The target was a DUF3293 domain-containing protein from Acetobacteraceae, or possibly one domain of it.

Target sequence: MNTVRPPSPAARSAYVRSLYRAPGLRVRIGRRPCGWPLPGRSIVLLSACNPAGVRLPDDVNAHRMGLLEDALRNVPHLLGEGRLGQWSEALFAAAMPLAPACRLARRFGQNAVVALRPGRAAFLVWLA

Starting minibinder, 87 residues: MKLTLDEVIELLEKKLGVEIDLDEKTKEKYKKEFDNAKNEVEQFTVINNLLLASAKKKFKKPEDAVDEALKGMEKFLEAYMELEAKQ

In silico complex, binder last:
């Protein structure tokens, strides 16, 4: 279970400045998404990697992403990444409502998710 | 956004059934943060934090507080986007 705690200023800055993408989708916070490759009116970007922003080995993150994908088995989703400079982190773009996506991301210790709605600027929803 | 934080709180409580359990000093802190926000993304962050703070006063377990706050955030976003679409 995740504990409730605020993200650091550095973590906030990194999330805001990152480029998020998946096949047919490019996203920057504060800008309208380019593309809409999944059904419905709600896409959430979420990850299982690097809980609480603490870098983990790649094989641990790959295992964690496998667990997240299992949880998304009945949800249309695409594998993507968030990137900032040389840093990258795997994520899923998932066609699902915000609240269940946030609950799922919290199970994996994540600080935030990215919420997308058609024609609207992408924004972060903080989980602690 | 077009709404003030007072109007957001009113929307939450009166139309969306989301009780905001915060004292006036804390509400004034969030109002200042909201007024100082540079864009709508930062304004959403203030609302996100306000909802978390309110839920933490209602629930003992952090997980329950976060779940309640995020349900409130989703209700607000749906209502706000519907209001924006009618303009």
């Amino acid at each position: 279970m995740n504990t409730v705690r605020p993200p650091s200023p550095a973590a906030r800055s990194a999330y805001v400045r990152s480029l998020y993408r998946a096949p047919g989708l490019r996203v920057r916070i504060g800008r309208r998404p380019c593309g809409w490759p999944l059904p419905g009116r709600s896409i959430v970007l979420l990850s299982a990697c690097n809980p609480a922003g603490v870098r983990l080995p790649d094989d641990v993150n790959a295992h964690r992403m496998g667990l997240l994908e299992d949880a998304l088995r009945n949800v249309p989703h695409l594998l993507g990444e968030g990137r900032l400079g040389q840093w990258s982190e795997a994520l899923f773009a998932a066609a699902m409502p915000l609240a269940p996506a946030c609950r799922l991301a919290r199970r994996f210790g994540q600080n935030a998710v990215v919420a997308l709605r058609p024609g609207r600027a992408a924004f972060l929803v903080w989980l602690a | 956004m077009k709404l003030t934080l007072d109007e957001v709180i009113e929307l939450l409580e009166k139309k969306l059934g989301v009780e905001i359990d915060l004292d006036e000093k804390t509400k004034e802190k969030y109002k200042k943060e909201f007024d100082n926000a540079k864009n709508e993304v930062e304004q959403f962050t203030v609302i996100n934090n306000l909802l978390l703070a309110s839920a933490k006063k209602k629930f003992k377990k952090p997980e329950d507080a976060v779940d309640e706050a995020l349900k409130g955030m989703e209700k607000f976003l749906e209502a706000y986007m519907e209001l924006e679409a009618k303009q």

The site combined a target helix, running from Leu98 to Arg107, with a strand from Phe123 to Trp126 and a loop bearing Arg117 and Arg120. The binder's fourth helix lay against the target helix and reached the loop, while its third helix met the strand. Everything said here about structures and binding comes from computed predictions, not measurements.

## Candidate 1: E74D

E74D shortened binder Glu74, which lay against target Leu98 and hydrogen-bonded to the backbone of Leu98 and Ala99. My guess from the prediction was that this greatly weakened binding. The binder could no longer be placed reliably. Aspartate keeps the charge but is a methylene shorter, so it probably could not reach the backbone at the start of the target helix.

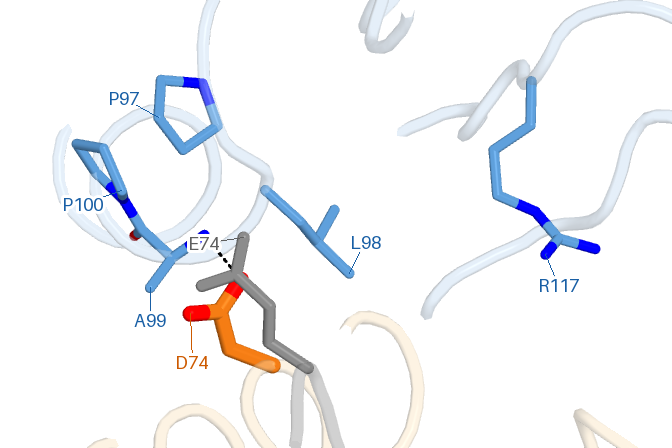
E74D, with the old side chain in gray, the new in orange, and target residues including Leu98, Ala99 and Arg117 in blue. Each close-up shows one of several predicted models, with close polar atoms joined by dashes; the text counts only contacts that most of the models share.

## Candidate 2: V66E

V66E put a carboxylate in place of binder Val66, which rested on target Arg106. Predicted binding after the edit was far worse than that of the working design, and no trustworthy arrangement emerged. An acid beside an arginine looks attractive, but this position was probably too enclosed to accept a charge.

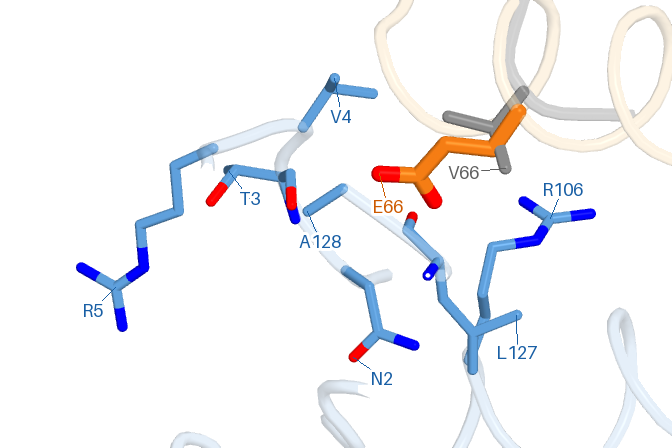
V66E laid onto the earlier design's pose, near target Arg106, Leu127, Ala128 and Asn2 to Arg5.

## Candidate 3: D67Y

D67Y replaced binder Asp67, which lay against target Arg103 and formed a salt bridge with it. For this variant, expected binding was much weaker than the working design's. The complex was poorly defined, suggesting that in these surroundings the ring could not settle well enough to repay the lost ion pair.

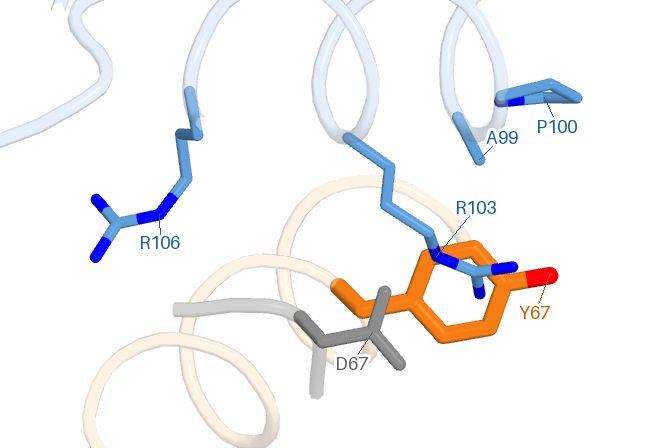
D67Y with target Ala99, Pro100, Arg103 and Arg106.

## Candidate 4: E78L

E78L made a hydrophobic residue of binder Glu78, which only grazed target Arg117. I read the prediction as a large loss of binding, with no dependable placement of the binder. So slight a contact did not explain this, although removing negative charge near an arginine-rich surface may have contributed.

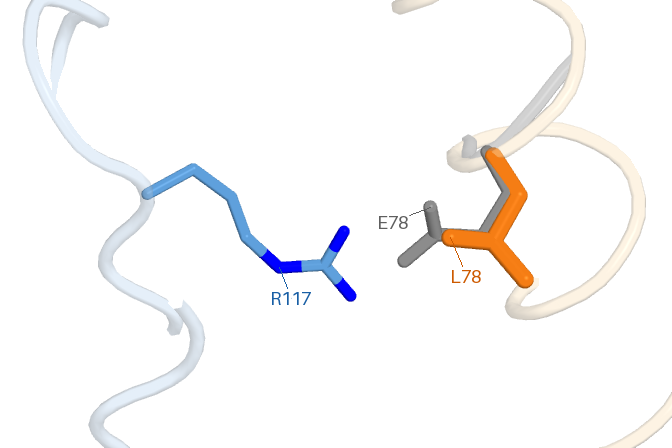
E78L superimposed on the earlier design's pose, beside target Arg117.

## Candidate 5: L70A

L70A cut binder Leu70, which pressed on target Cys102, back to a methyl side chain. Modelled binding afterwards was far better than the working design's, and the edit was carried forward. Ala70 touched target Ala99 as well as Cys102, and binder Val66 now reached target Leu127. The leucine had probably held the helices apart, so that removing bulk let its neighbours close in.

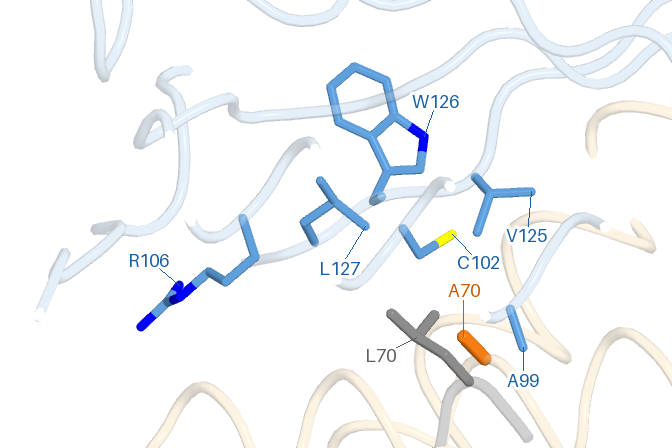
L70A among target Ala99, Cys102, Arg106 and Val125 to Leu127.

## Candidate 6: D64W/D67Y

D64W/D67Y put aromatic rings in place of binder Asp64 and Asp67, both salt-bridged to target Arg103. This variant was expected to bind more strongly than the working design, and took its place.

Trp64 leaned on target Arg103, while Tyr67 spread across target Ala99, Pro100 and Arg103. Binder Leu52, Pro62 and Glu63 gained contact with target Ala128, Arg106 and Arg103, respectively. Binder Asn48 lost its packing against target Val125 and Trp126, and binder Glu74 its salt bridge to target Arg117. The small Ala70 may have let the binder seat a tyrosine that had fared badly before, but this candidate alone could not apportion credit.

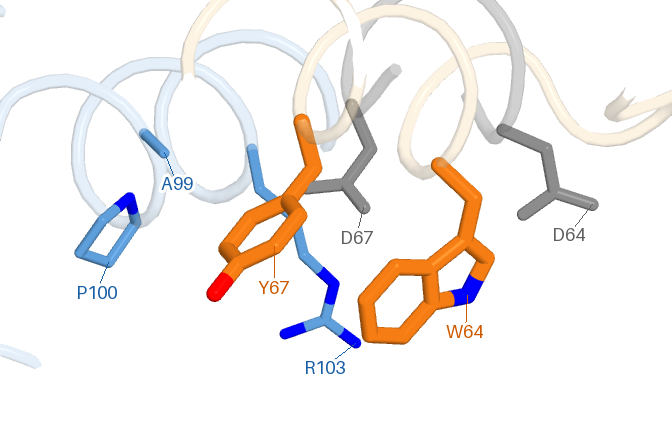
D64W/D67Y facing target Ala99, Pro100 and Arg103.

## Candidate 7: E40W/N48Y

E40W/N48Y replaced binder Glu40, salt-bridged to target Arg120, and binder Asn48, hydrogen-bonded to the backbone of target Trp126. My expectation from the model was sharply weakened binding. No credible docking remained. Lost polar interactions or added bulk could have been responsible, and neither edit could be blamed separately.

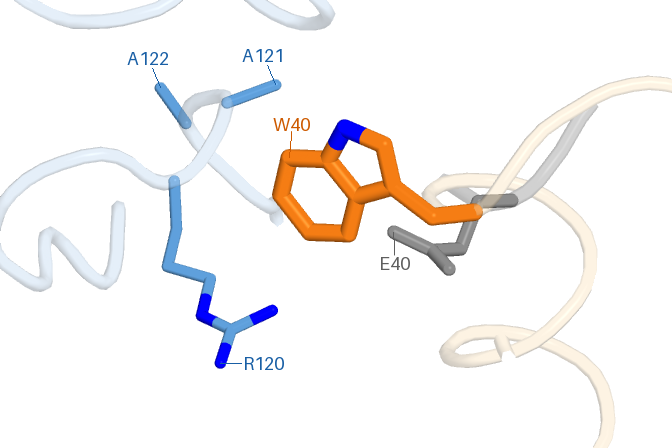
The E40W edit beside target Arg120, Ala121 and Ala122.

## Candidate 8: Y67D

Y67D restored aspartate where binder Tyr67 covered target Ala99, Pro100 and Arg103. Computed binding after this reversal was worse than that of the working design. The salt bridge to target Arg103 returned, as did binder Asn48's packing on the strand, but the contacts recently gained by binder Leu52, Pro62 and Glu63 disappeared. With alanine at binder position 70, the ring's broad surface seemed worth more than the ion pair.

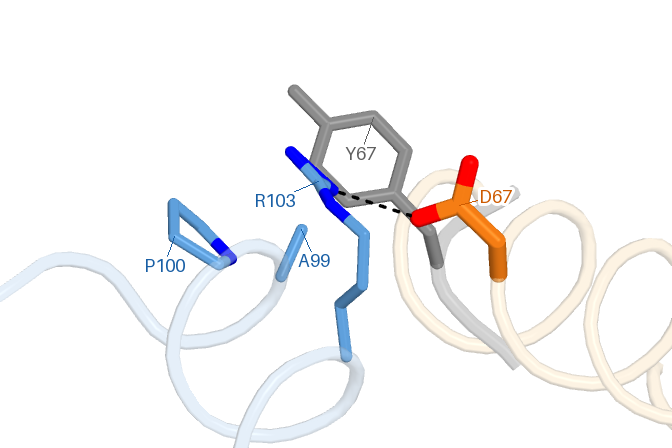
Y67D with target Ala99, Pro100 and Arg103.

## Candidate 9: E40D

E40D shortened binder Glu40, a salt-bridge partner of target Arg120. Going by the prediction, I took this to weaken binding. Asp40 made no lasting contact with the target, and the other end of the interface loosened too, with binder Met73 leaving target Leu98. As at binder position 74, the charge apparently needed glutamate's reach.

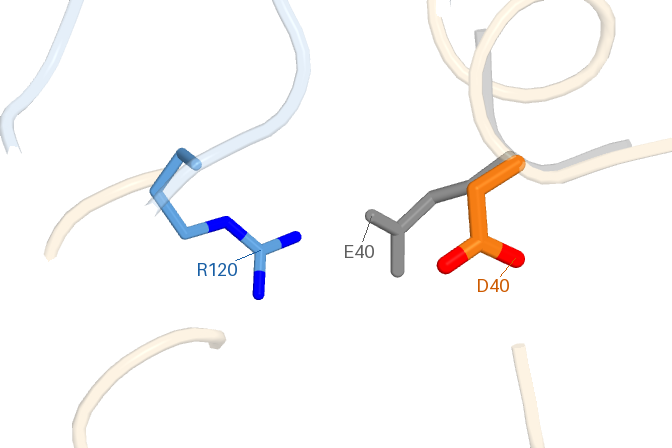
E40D beside target Arg120.

## Candidate 10: W64Y/A70L

W64Y/A70L changed binder Trp64, resting on target Arg103, and enlarged binder Ala70, tucked against target Leu98, Ala99 and Cys102. For this pair, expected binding fell far below the working design's, and the binder's position became uncertain. The edits were not separated, but I suspected crowding by leucine, since candidate 3 had also combined Leu70 with Tyr67 in the binder.

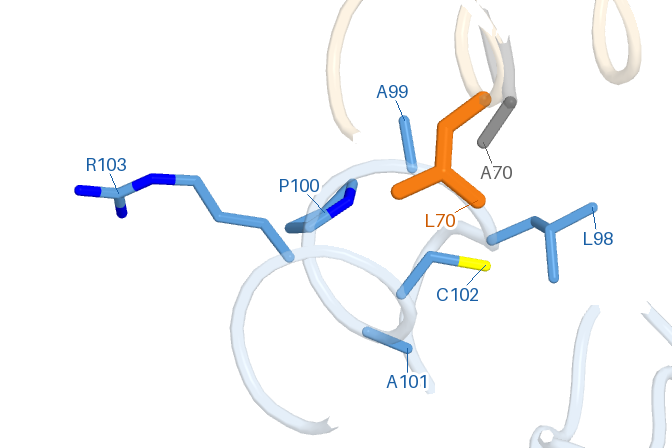
A70L laid onto the earlier design's pose, against target Leu98 to Arg103.

## Candidate 11: W64D

W64D returned binder Trp64, which lay on target Arg103, to aspartate. Predicted binding after the edit was on par with that of the working design, which kept its tryptophan. Asp64 only brushed target Arg103, and binder Glu63 lost its salt bridge to that arginine. Together with candidate 8, this pointed to Tyr67 as the useful half of the binder's aromatic pair.

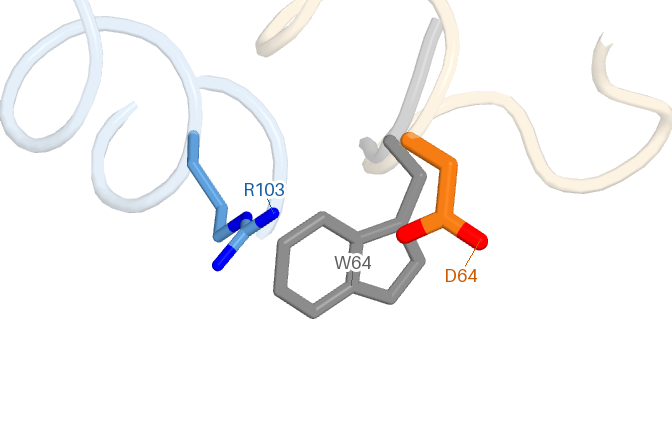
W64D next to target Arg103.

## Candidate 12: T45V

T45V exchanged a hydroxyl for a methyl on binder Thr45, which lightly touched target Leu124 and Trp126. My reading of the model was that binding stayed about the same, and threonine was retained. Valine made the same glancing contacts, while binder Leu52 picked up target Leu127. Its similar shape was presumably enough in this design.

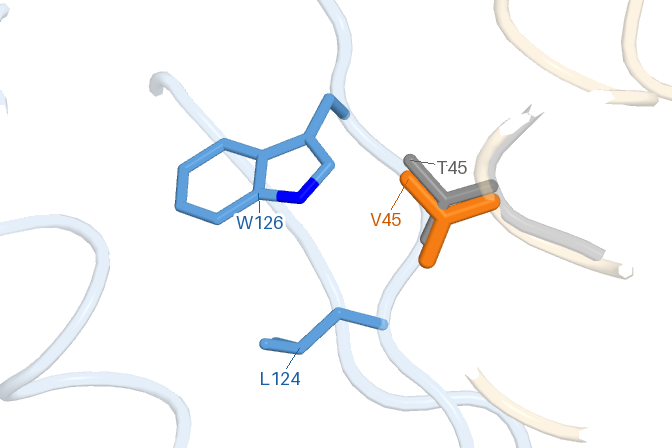
T45V alongside target Leu124 and Trp126.

## Candidate 13: E84Y

E84Y replaced binder Glu84, another salt-bridge partner of target Arg120. The variant was expected to bind more weakly than the working design. Tyr84 found no consistent partner, and binder Met73 slipped off target Leu98, although binder Asn48 gained target Val125. Here the ring probably had no surface that could compensate for the lost charge pairing.

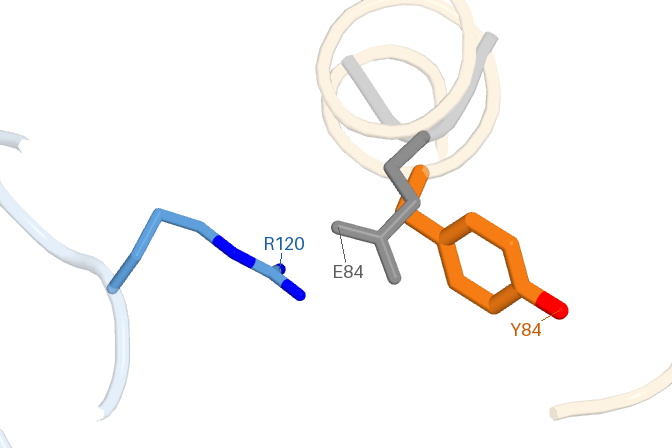
E84Y near target Arg120.

## Candidate 14: L52V/K71L

L52V/K71L altered binder Leu52, against target Ala128, and binder Lys71, against target Ala99. Modelled binding after these edits was far worse than the working design's. Val52 fell out of regular contact, while Leu71 still met target Ala99. Binder Pro62 and Glu63 lost target Arg106 and Arg103, respectively, as binder Met73 and Glu74 gained target Phe123 and Pro97. That suggested a shift of the fourth helix, without showing which edit caused it.

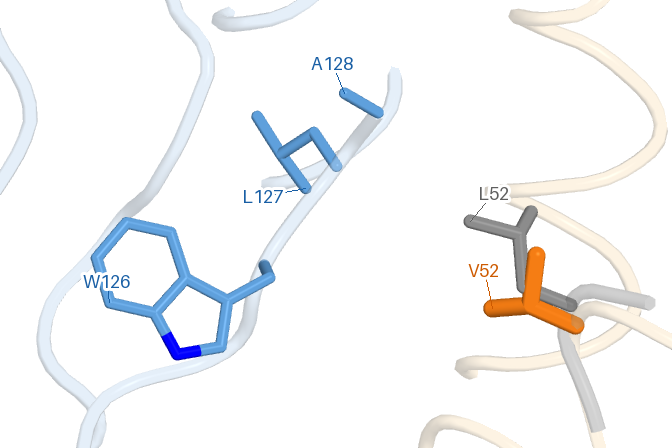
The L52V edit with target Trp126, Leu127 and Ala128.

## Candidate 15: V41G

V41G removed the side chain of binder Val41, which by then sat against target Phe123. My guess from the prediction was that it strengthened binding, and it joined the working design.

Gly41 merely skimmed target Ala121 to Phe123. However, binder Thr45 and Lys56 gained hydrogen bonds to the backbone of target Leu124 and Ala128, respectively. Binder Asn48 traded its hydrogen bond to target Trp126 for packing against Val125, while binder Leu52 and Glu63 eased away from target Ala128 and Arg103. Glycine usually costs helix stability, but here it probably let the third helix settle better along the strand.

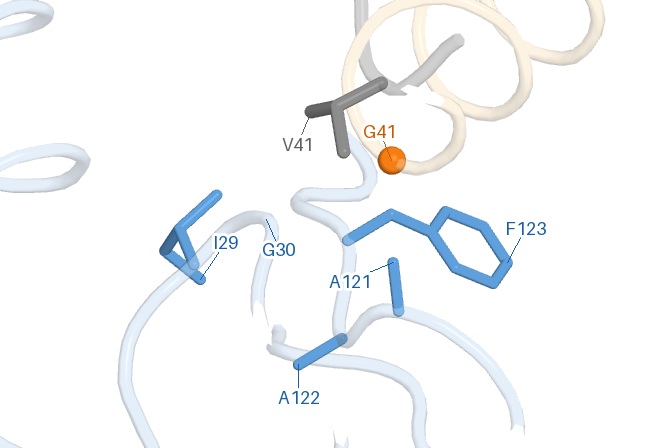
V41G among target Ile29, Gly30 and Ala121 to Phe123.

## Candidate 16: F44K

F44K put lysine in place of binder Phe44, which lay against target Phe123. For this variant, predicted binding was weaker than the working design's. Lys44 still touched that ring, but binder Glu40 lost its salt bridge to target Arg120, and binder Met81 left target Arg117 and Arg120. A flexible, charged chain probably matched the aromatic surface less well and may have repelled the loop's arginines.

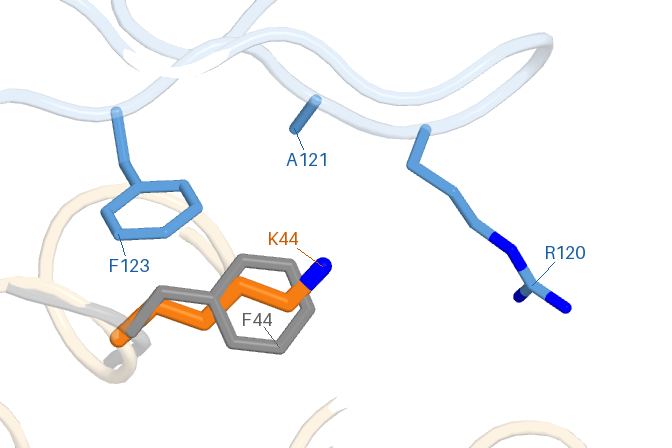
F44K with target Arg120, Ala121 and Phe123.

## Candidate 17: V66I

V66I added a carbon to binder Val66, nestled among target Cys102, Arg106 and Leu127. Computed binding afterwards was about level with the working design's, so valine stayed. Ile66 kept the same partners, binder Glu40 gained target Ala121, and binder Glu63 lost its packing against target Arg106 and Arg107. Set beside V66E, this suggested that the position tolerated a little extra bulk more readily than charge.

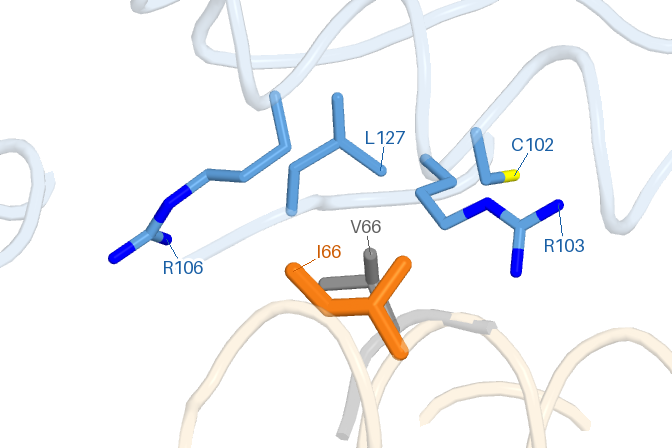
V66I amid target Cys102, Arg103, Arg106 and Leu127.

## Candidate 18: P62E/E63L

P62E/E63L changed binder Pro62, touching target Arg106, and binder Glu63, touching target Arg106 and Arg107. I took the prediction to mean greatly weakened binding. Yet Glu62 formed a salt bridge with target Arg106, and Leu63 lay against target Arg103, Arg106 and Arg107, so the contacts did not explain the loss. Proline and glutamate both suit the first turn of a helix, which the paired edits may have disturbed.

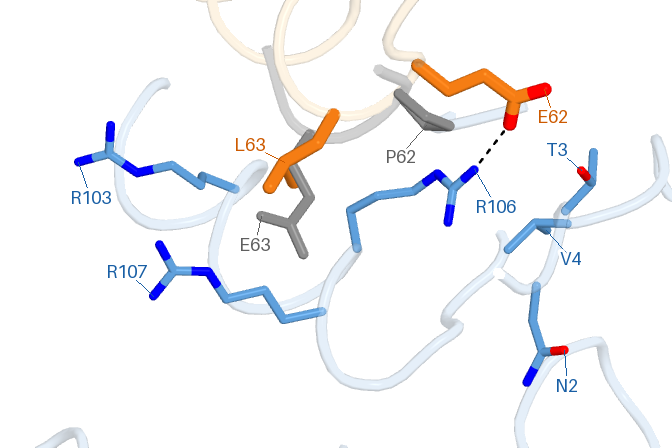
P62E/E63L near target Arg103, Arg106, Arg107 and Asn2 to Val4.

## Candidate 19: L52A

L52A trimmed binder Leu52, now only in faint contact with target Trp126, Leu127 and Ala128. Expected binding for this variant was comparable to the working design's, and the edit was not kept. Ala52 had no persistent partner, binder Pro62 and Glu63 lost packing against the target helix's arginines, and binder Glu40 gained target Ala121. The leucine apparently contributed little in this setting.

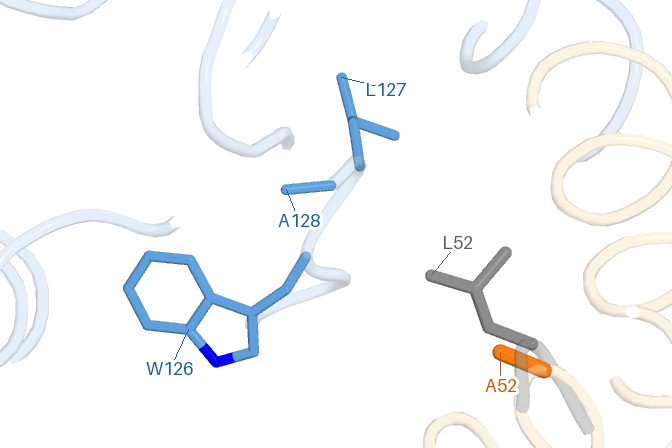
L52A beside target Trp126, Leu127 and Ala128.

## The resulting design

The best design overall was candidate 15, which carried V41G/D64W/D67Y/L70A and was predicted to bind far better than the start.

Final sequence: MKLTLDEVIELLEKKLGVEIDLDEKTKEKYKKEFDNAKNEGEQFTVINNLLLASAKKKFKKPEWAVYEAAKGMEKFLEAYMELEAKQ

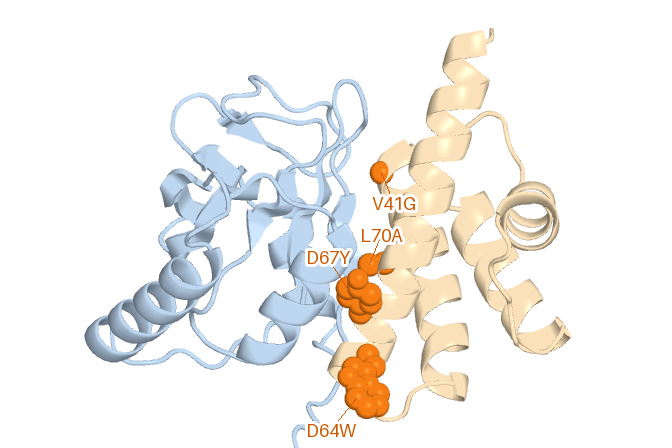
The whole final complex, with the target pale blue, the binder pale orange and the side chains that differ from the start as orange spheres.

The predictions favored a binder that could sit close to this target, with glycine at position 41 by the strand and alanine at 70 against the helix. With that alanine in place, they preferred tyrosine at binder position 67, spread over target Ala99, Pro100 and Arg103. Binder position 66 suited valine or isoleucine, and position 44 suited phenylalanine against target Phe123.

Around this core, they favored long acidic side chains: binder Glu74 for the backbone of target Leu98 and Ala99, and binder Glu40 and Glu84 for target Arg120. Keeping binder Glu78 and the Pro62 and Glu63 pair was also favored, for less clear reasons. Binder positions 45, 52 and 64 tolerated the single edits tried, although Thr45 was tested before it gained its hydrogen bond.

The models argued against shortening the binder's acids at 40 or 74, placing glutamate at 66 or lysine at 44, and filling position 70 with leucine. They rewarded trading a salt bridge for a ring only where the ring had a surface to lie on and, apparently, the room to reach it.